# A helical minibinder against a DUF4878 domain-containing protein

This site posed the problem of fitting helices onto a chemically mixed surface. The target, a DUF4878 domain-containing protein from a Gemmatimonadota bacterium, offered aromatic and aliphatic side chains on strands and helices, bordered by loops bearing prolines, acids and backbone carbonyls. A binder had to cover the nonpolar parts without stranding polar groups away from water. All structures and binding effects described here were computed, not measured.

Target sequence: MKLLPRTFGALLFGLLLSCGSQNEQFETPYDTFRAHQKAIKEGDLDLLWRTYSLAYRDQQVRASWRRLWREMPSEKTTALLQREISEEEIINDQIAYLLFDPTTLESERQSPFFYFIRENKEWKITTHLDSTFHQALERAIEQGEYKLPESF

Starting binder, 93 residues: LERLLKVARFFYGYIEEELEEVEEEEEESEESEEIKEELRKLLKRLERLIREVERALESNDDDDDEEVIKKAIKWMKNVFRRLLYVLGKKFSQ

In silico complex, binder last:
Amino acid sequence: MKLLPRTFGALLFGLLLSCGSQNEQFETPYDTFRAHQKAIKEGDLDLLWRTYSLAYRDQQVRASWRRLWREMPSEKTTALLQREISEEEIINDQIAYLLFDPTTLESERQSPFFYFIRENKEWKITTHLDSTFHQALERAIEQGEYKLPESF
Amino acid sequence: LERLLKVARFFYGYIEEELEEVEEEEEESEESEEIKEELRKLLKRLERLIREVERALESNDDDDDEEVIKKAIKWMKNVFRRLLYVLGKKFSQ
Repeated sequence: MKLLPRTFGALLFGLLLSCGSQNEQFETPYDTFRAHQKAIKEGDLDLLWRTYSLAYRDQQVRASWRRLWREMPSEKTTALLQREISEEEIINDQIAYLLFDPTTLESERQSPFFYFIRENKEWKITTHLDSTFHQALERAIEQGEYKLPESF
Repeated sequence: LERLLKVARFFYGYIEEELEEVEEEEEESEESEEIKEELRKLLKRLERLIREVERALESNDDDDDEEVIKKAIKWMKNVFRRLLYVLGKKFSQ
């Protein structure tokens, strides 16, 4: 058979975009983080995909990405769900980050930063490799929106 | 104090790993050297902070602990704010 019902459902998403039928609002970085954690907990890979930036998604083959998440060991997903946020900083209307509480991370190999960029009025998770994030950070520093402490 | 020590040790280990990655690159650019220098400065300051927290854990408590906690929170904020920038430079290469 085929995936016509799912493809047809995807076309109907255009009609549903006019309503909050997605049930998730990415109004703050923390809202998007909560949606991300909910998606992991519930195995909702469509919601999980939506929490990520265009830059992140452009690096993925979606079928392989879904398989990776579906096949992820339970101890790994448990570790991701146990992470807690200690700080939220909205640097400006384009970029933000969350800082994880390091005591809730498995090891020093895990990044304590969770990077965010705003796309179409929604906060999306991105990575440290997102050049748009870093270019915006440099502009924010130049404009005084993000203060760099003196080297101590 | 014990929580602050755990946080400081986490950042020390994280920055140490990032520095090791830059040192393993054969690139000897001016930017690469600046990144290494920034990471080394952060490690040096964290080492000093860790020693101060350890000393406070071993001593008489109330006034010393409060002063150390205030200083440590300020230093930790300075560390992760600069680290965000330094990592951006590292990965923009």

Each variant was built on the incumbent, the best design up to that point, and compared with it.

## The target's strands and flanking loops

Against the target, the F11L and L87G variant was predicted to perform far worse than the incumbent. In binder helix 1, Phe11 had packed on target Leu99 and Pro112, whereas leucine held no steady contact. In helix 3, Leu87 had covered target Phe113, while glycine only grazed target His128. Both substitutions removed nonpolar surface, and glycine may also have weakened the helix.

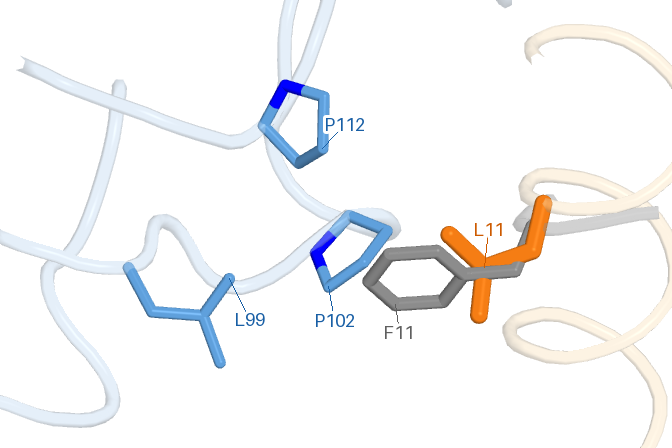
F11L near target Leu99, Pro102 and Pro112, with the old side chain gray, the new one orange and target residues blue. Only one of the repeated predictions is pictured each time, with dashes for its possible hydrogen bonds; the text goes by what most predictions agree on, which may be fewer bonds.

For R81F with R82F, the forecast was far worse binding. Binder Arg81, in helix 3, had formed a salt bridge with target Glu89, hydrogen-bonded to the backbone at target Tyr146 and Lys147, and packed on Tyr146 and Pro149. Binder Arg82 had lain against target Leu148 and bonded to the Pro149 backbone. No reliable pose emerged, plausibly because phenyl rings supply neither charge nor hydrogen-bond donors.

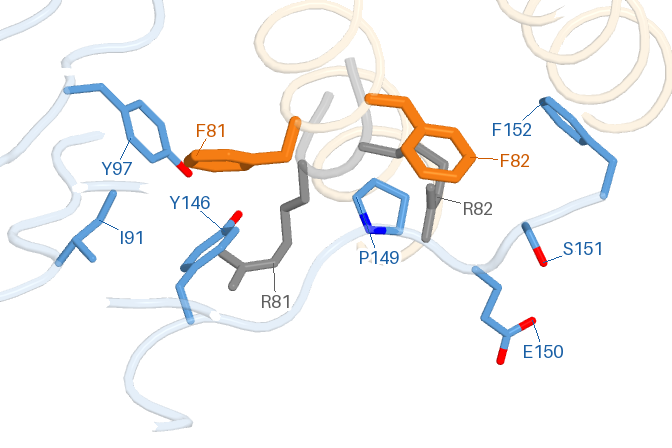
R81F and R82F near target Tyr97, Tyr146 and Pro149.

Following R3V and L87N, the binder was expected to bind far less tightly. Valine in helix 1 lost the salt bridge from binder Arg3 to target Asp101, and binder Asn87 merely brushed target Phe113 and Tyr115. Like glycine, a polar amide probably made poor cover for Phe113, although neither was tested alone.

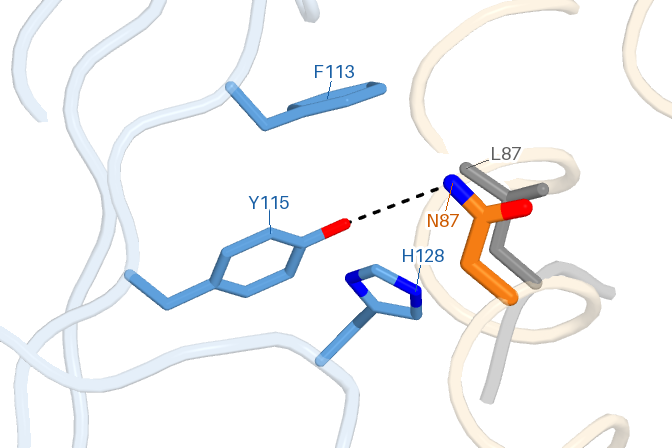
L87N near target Phe113, Tyr115 and His128.

## The target's C-terminal tail

The R45Y and V79N variant performed far worse than the incumbent in the prediction. Binder positions 45, in helix 2, and 79, in helix 3, packed on target Phe152 both before and after. Elsewhere, binder Phe80 lost target Tyr97 and binder Arg81 lost target Pro149. Asparagine favors helices poorly and is costly to bury, which may have mattered, but the contacts gave no clear explanation.

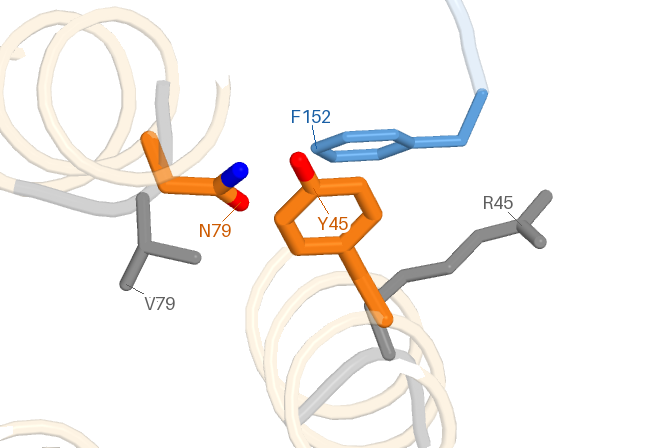
R45Y and V79N beside target Phe152.

Y14F, R81W and R82K together gave a prediction of far worse binding. Binder Tyr14 had rested on target Gln110, Ser111 and Pro112, but the variant could not be placed with confidence. Lysine preserved the charge at binder position 82, while tryptophan at 81 could not form the salt bridge to target Glu89. Losing the arginine pair was again a plausible cause, though the missing tyrosine hydroxyl could have contributed.

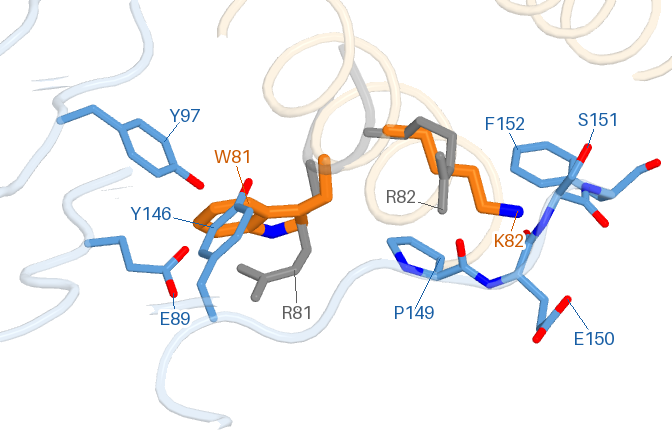
R81W and R82K, with the variant laid onto the earlier design's pose, near target Glu89, Tyr146 and Pro149.

## The loop following target Pro102

With R3Q, F10H and K41R, the binder was expected to bind less tightly. Binder Phe10 had spread across target Pro102, Leu105, Ser107, Glu108 and Pro112. Histidine gained a hydrogen bond to the Pro102 backbone but lost Ser107 and Pro112. Binder Gln3 traded the salt bridge with target Asp101 for a hydrogen bond to target Thr103, and binder Arg41 reached target Phe152. The new contacts apparently did not repay the lost packing and charge pairing.

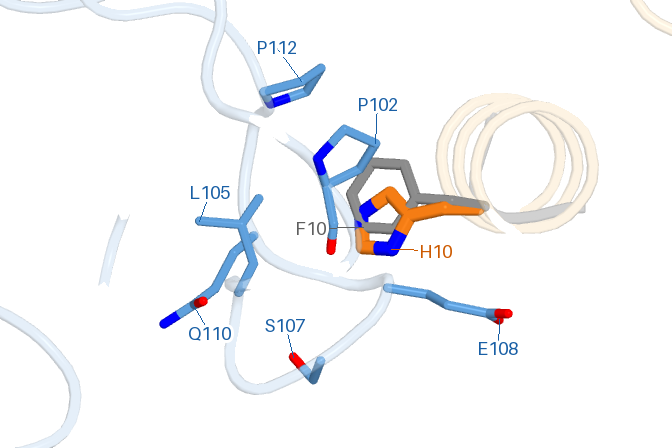
F10H among target Pro102, Leu105, Ser107, Glu108 and Pro112.

The modelled performance of the F10L, W75Y and Y85V variant fell far below the incumbent's. Binder Leu10 retained only target Ser107, suggesting that this loop suited a broad ring. Binder position 75 had no steady contact in either form, and binder Val85 still touched target Ile141 and Leu148, as tyrosine had. The pose also shifted, and binder Arg81 lost its bonds to target Glu89 and Lys147, so the damage was not purely local.

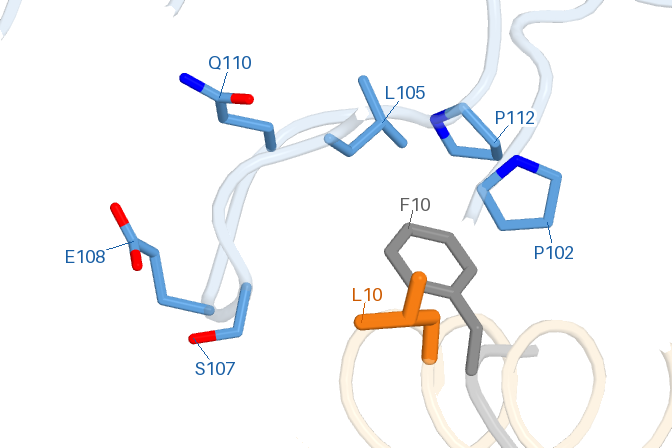
F10L near target Pro102, Leu105, Ser107 and Pro112.

## The aromatic pocket and its margins

The computed verdict on L84Y with Y85I was far worse binding. Binder Leu84, in helix 3, had sat among target Tyr97, Phe113, Tyr115, Leu137 and Tyr146, with binder Tyr85 alongside on target Ile141 and Leu148. The variant yielded no dependable pose. Tyrosine may have overfilled the pocket, while isoleucine may have covered the neighboring patch less well.

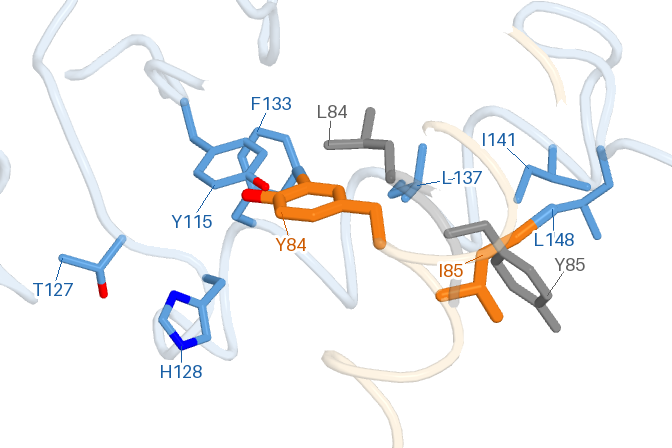
L84Y and Y85I near target Tyr115, Leu137, Ile141 and Leu148.

Following F11Y and N78A, the binder was predicted to bind more tightly, and this variant became the incumbent. Binder Tyr11 kept target Pro112 but lost Leu99, and binder Ala78 packed on target Pro149 and Phe152, as asparagine had. These contacts did not explain the gain. Alanine may have stabilized helix 3 and suited its nonpolar neighbors, but the credit belonged to the pair.

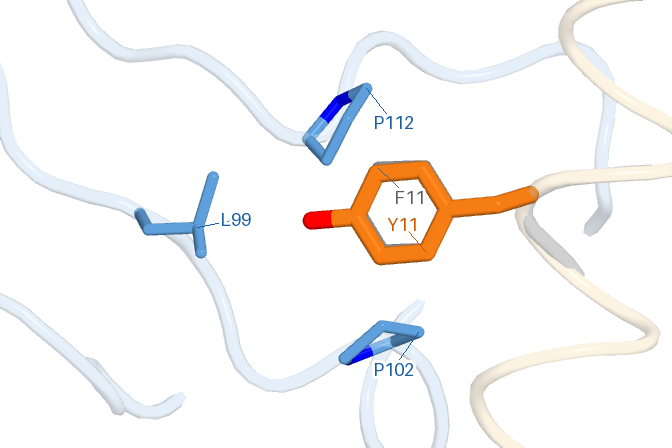
F11Y near target Leu99, Pro102 and Pro112.

The Y14S and Y85R variant was modelled as far worse than the new incumbent, and no trustworthy pose was found. Serine removed the binder ring that had lain along target Gln110 to Pro112, while arginine put a charge where tyrosine had met target Ile141 and Leu148. Either could have undermined the packing.

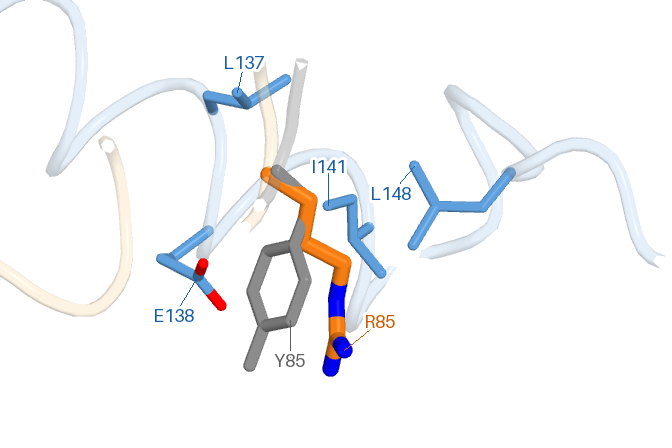
Y85R near target Leu137, Glu138, Ile141 and Leu148.

For E38A, K41I and L84I, the likely result was far worse binding. In helix 2, binder Glu38 had grazed target Ser151 and binder Lys41 had hydrogen-bonded to it; neither replacement held a steady contact. Binder Ile84 kept target Tyr97, Phe113 and Tyr115 but lost Leu137 and Tyr146. Isoleucine branches closer to the backbone than leucine, so the pocket may have been sensitive to shape as well as size.

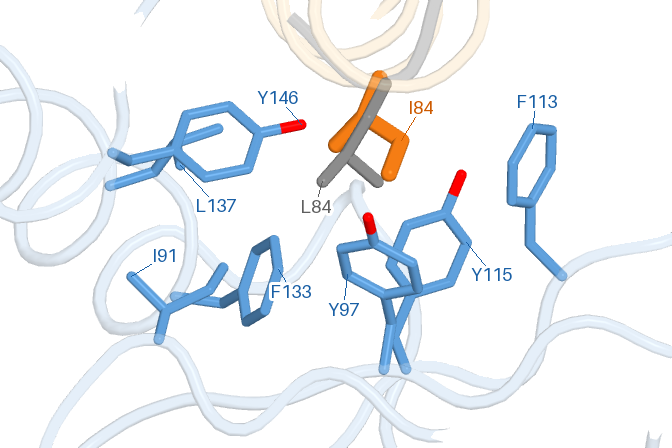
L84I among target Tyr97, Phe113, Tyr115, Leu137 and Tyr146.

With E17N, M76L and F80I, the binder was expected to bind more tightly, and these substitutions were carried into the next incumbent. Binder Asn17 packed on target Arg109, which glutamate had only skimmed. Binder position 76 remained without steady target contact, so any effect there was probably on the fold. Binder Ile80 kept target Leu99 and Phe113 but gave up Tyr97, suggesting that a ring was unnecessary there. No substitution could be credited individually.

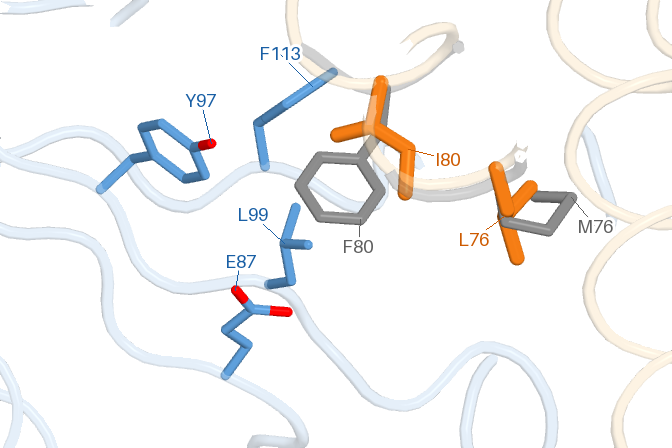
F80I and M76L, with target Glu87, Tyr97, Leu99 and Phe113.

## The target's His134 helix and Ser151 edge

Against the target, the R3K and G88I variant was predicted to perform on par with the incumbent, which stayed in place. Binder Lys3 preserved the salt bridge to target Asp101. In helix 3, binder Gly88 had scarcely reached target His134, whereas isoleucine packed on Phe133, His134 and Leu137. The contacts left unexplained why this added packing brought no net gain.

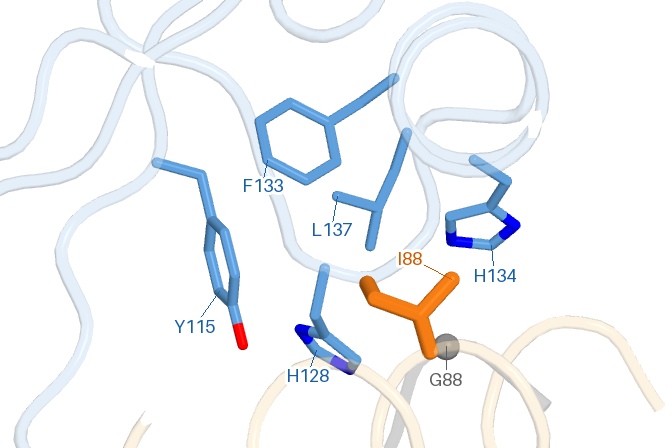
G88I against target Phe133, His134 and Leu137.

R45Q with V79I likely made no difference to binding. Binder Gln45 left target Phe152 to hydrogen-bond with Ser151, and binder Ile79 lost valine's contact with Phe152. Binder Leu42 and Ala78 also lost that ring, while binder Asn17 gained a bond to the target Glu108 backbone. Polar gains may have offset the lost packing.

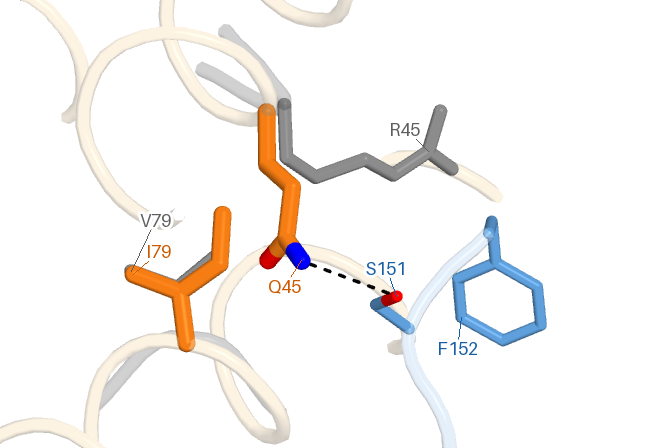
R45Q and V79I near target Ser151 and Phe152.

Following K6R and R45Q, the binder was expected to bind about as tightly as the incumbent. Binder Lys6 had no steady partner in the incumbent, and arginine barely reached target Thr103. Binder Gln45 now packed on both target Ser151 and Phe152. Binder Arg48 gained a bond to the target's backbone at Phe152 as binder Arg82 lost its bond at Pro149, perhaps an even exchange.

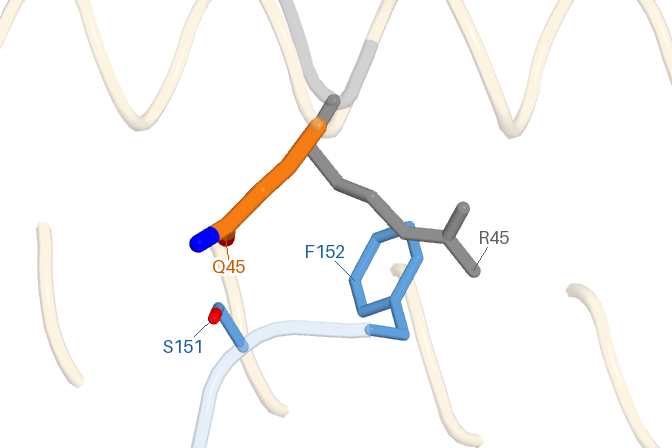
R45Q beside target Ser151 and Phe152.

The R45Q and G88I variant also matched the incumbent in predicted performance. Binder Gln45 packed on target Phe152 as arginine had, and binder Ile88 again met target Phe133, His134 and Leu137. Both substitutions appeared tolerated, with no sign of benefit in any combination tried.

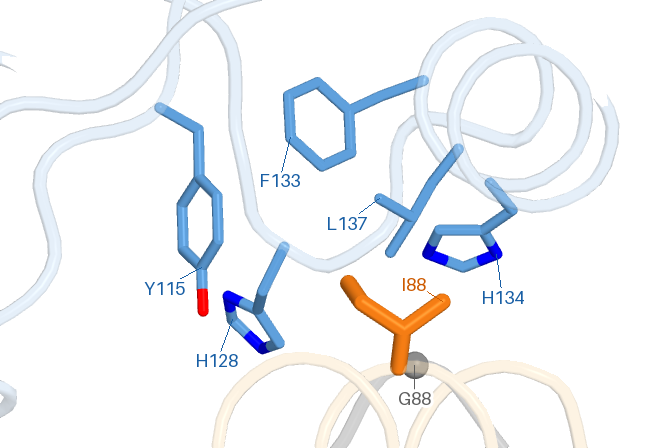
G88I near target Phe133, His134 and Leu137.

## What the target wants from a binder

The best design carried F11Y, E17N, M76L, N78A and F80I. It was predicted to bind far better than the starting design, with a confidently modelled interface.

Final sequence: LERLLKVARFYYGYIENELEEVEEEEEESEESEEIKEELRKLLKRLERLIREVERALESNDDDDDEEVIKKAIKWLKAVIRRLLYVLGKKFSQ

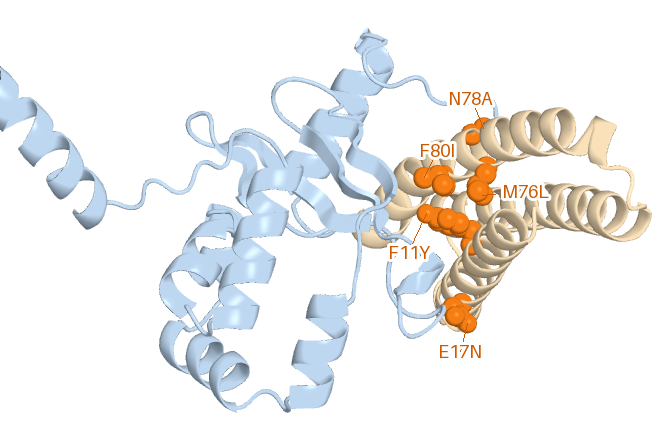
The final complex, with the target pale blue, the binder pale orange and side chains that differ from the start as orange spheres.

Because substitutions always came in groups, these preferences remained inferences. The predictions favored a nonpolar face on binder helix 3: Leu84 in the target's aromatic pocket, Ile80 and Leu87 on target Phe113, and Tyr85 over target Ile141 and Leu148. Beside it, they favored binder Arg81 and Arg82, which bonded to the backbone of the target's tail, with Arg81 also pairing with target Glu89. Small, nonpolar Ala78 suited target Pro149 and Phe152.

On binder helix 1, the predictions favored aromatic rings at positions 10, 11 and 14 around target Pro112, a positive charge at 3 for target Asp101, and Asn17 against target Arg109. Binder positions 6, 45 and 88 allowed some latitude. The changes to avoid were those found in variants with weaker predicted binding: aromatics replacing Arg81, a bulkier or differently branched residue at 84, glycine at 87, asparagine at 79 or 87, and loss of the rings at 10, 11, 14 or 85.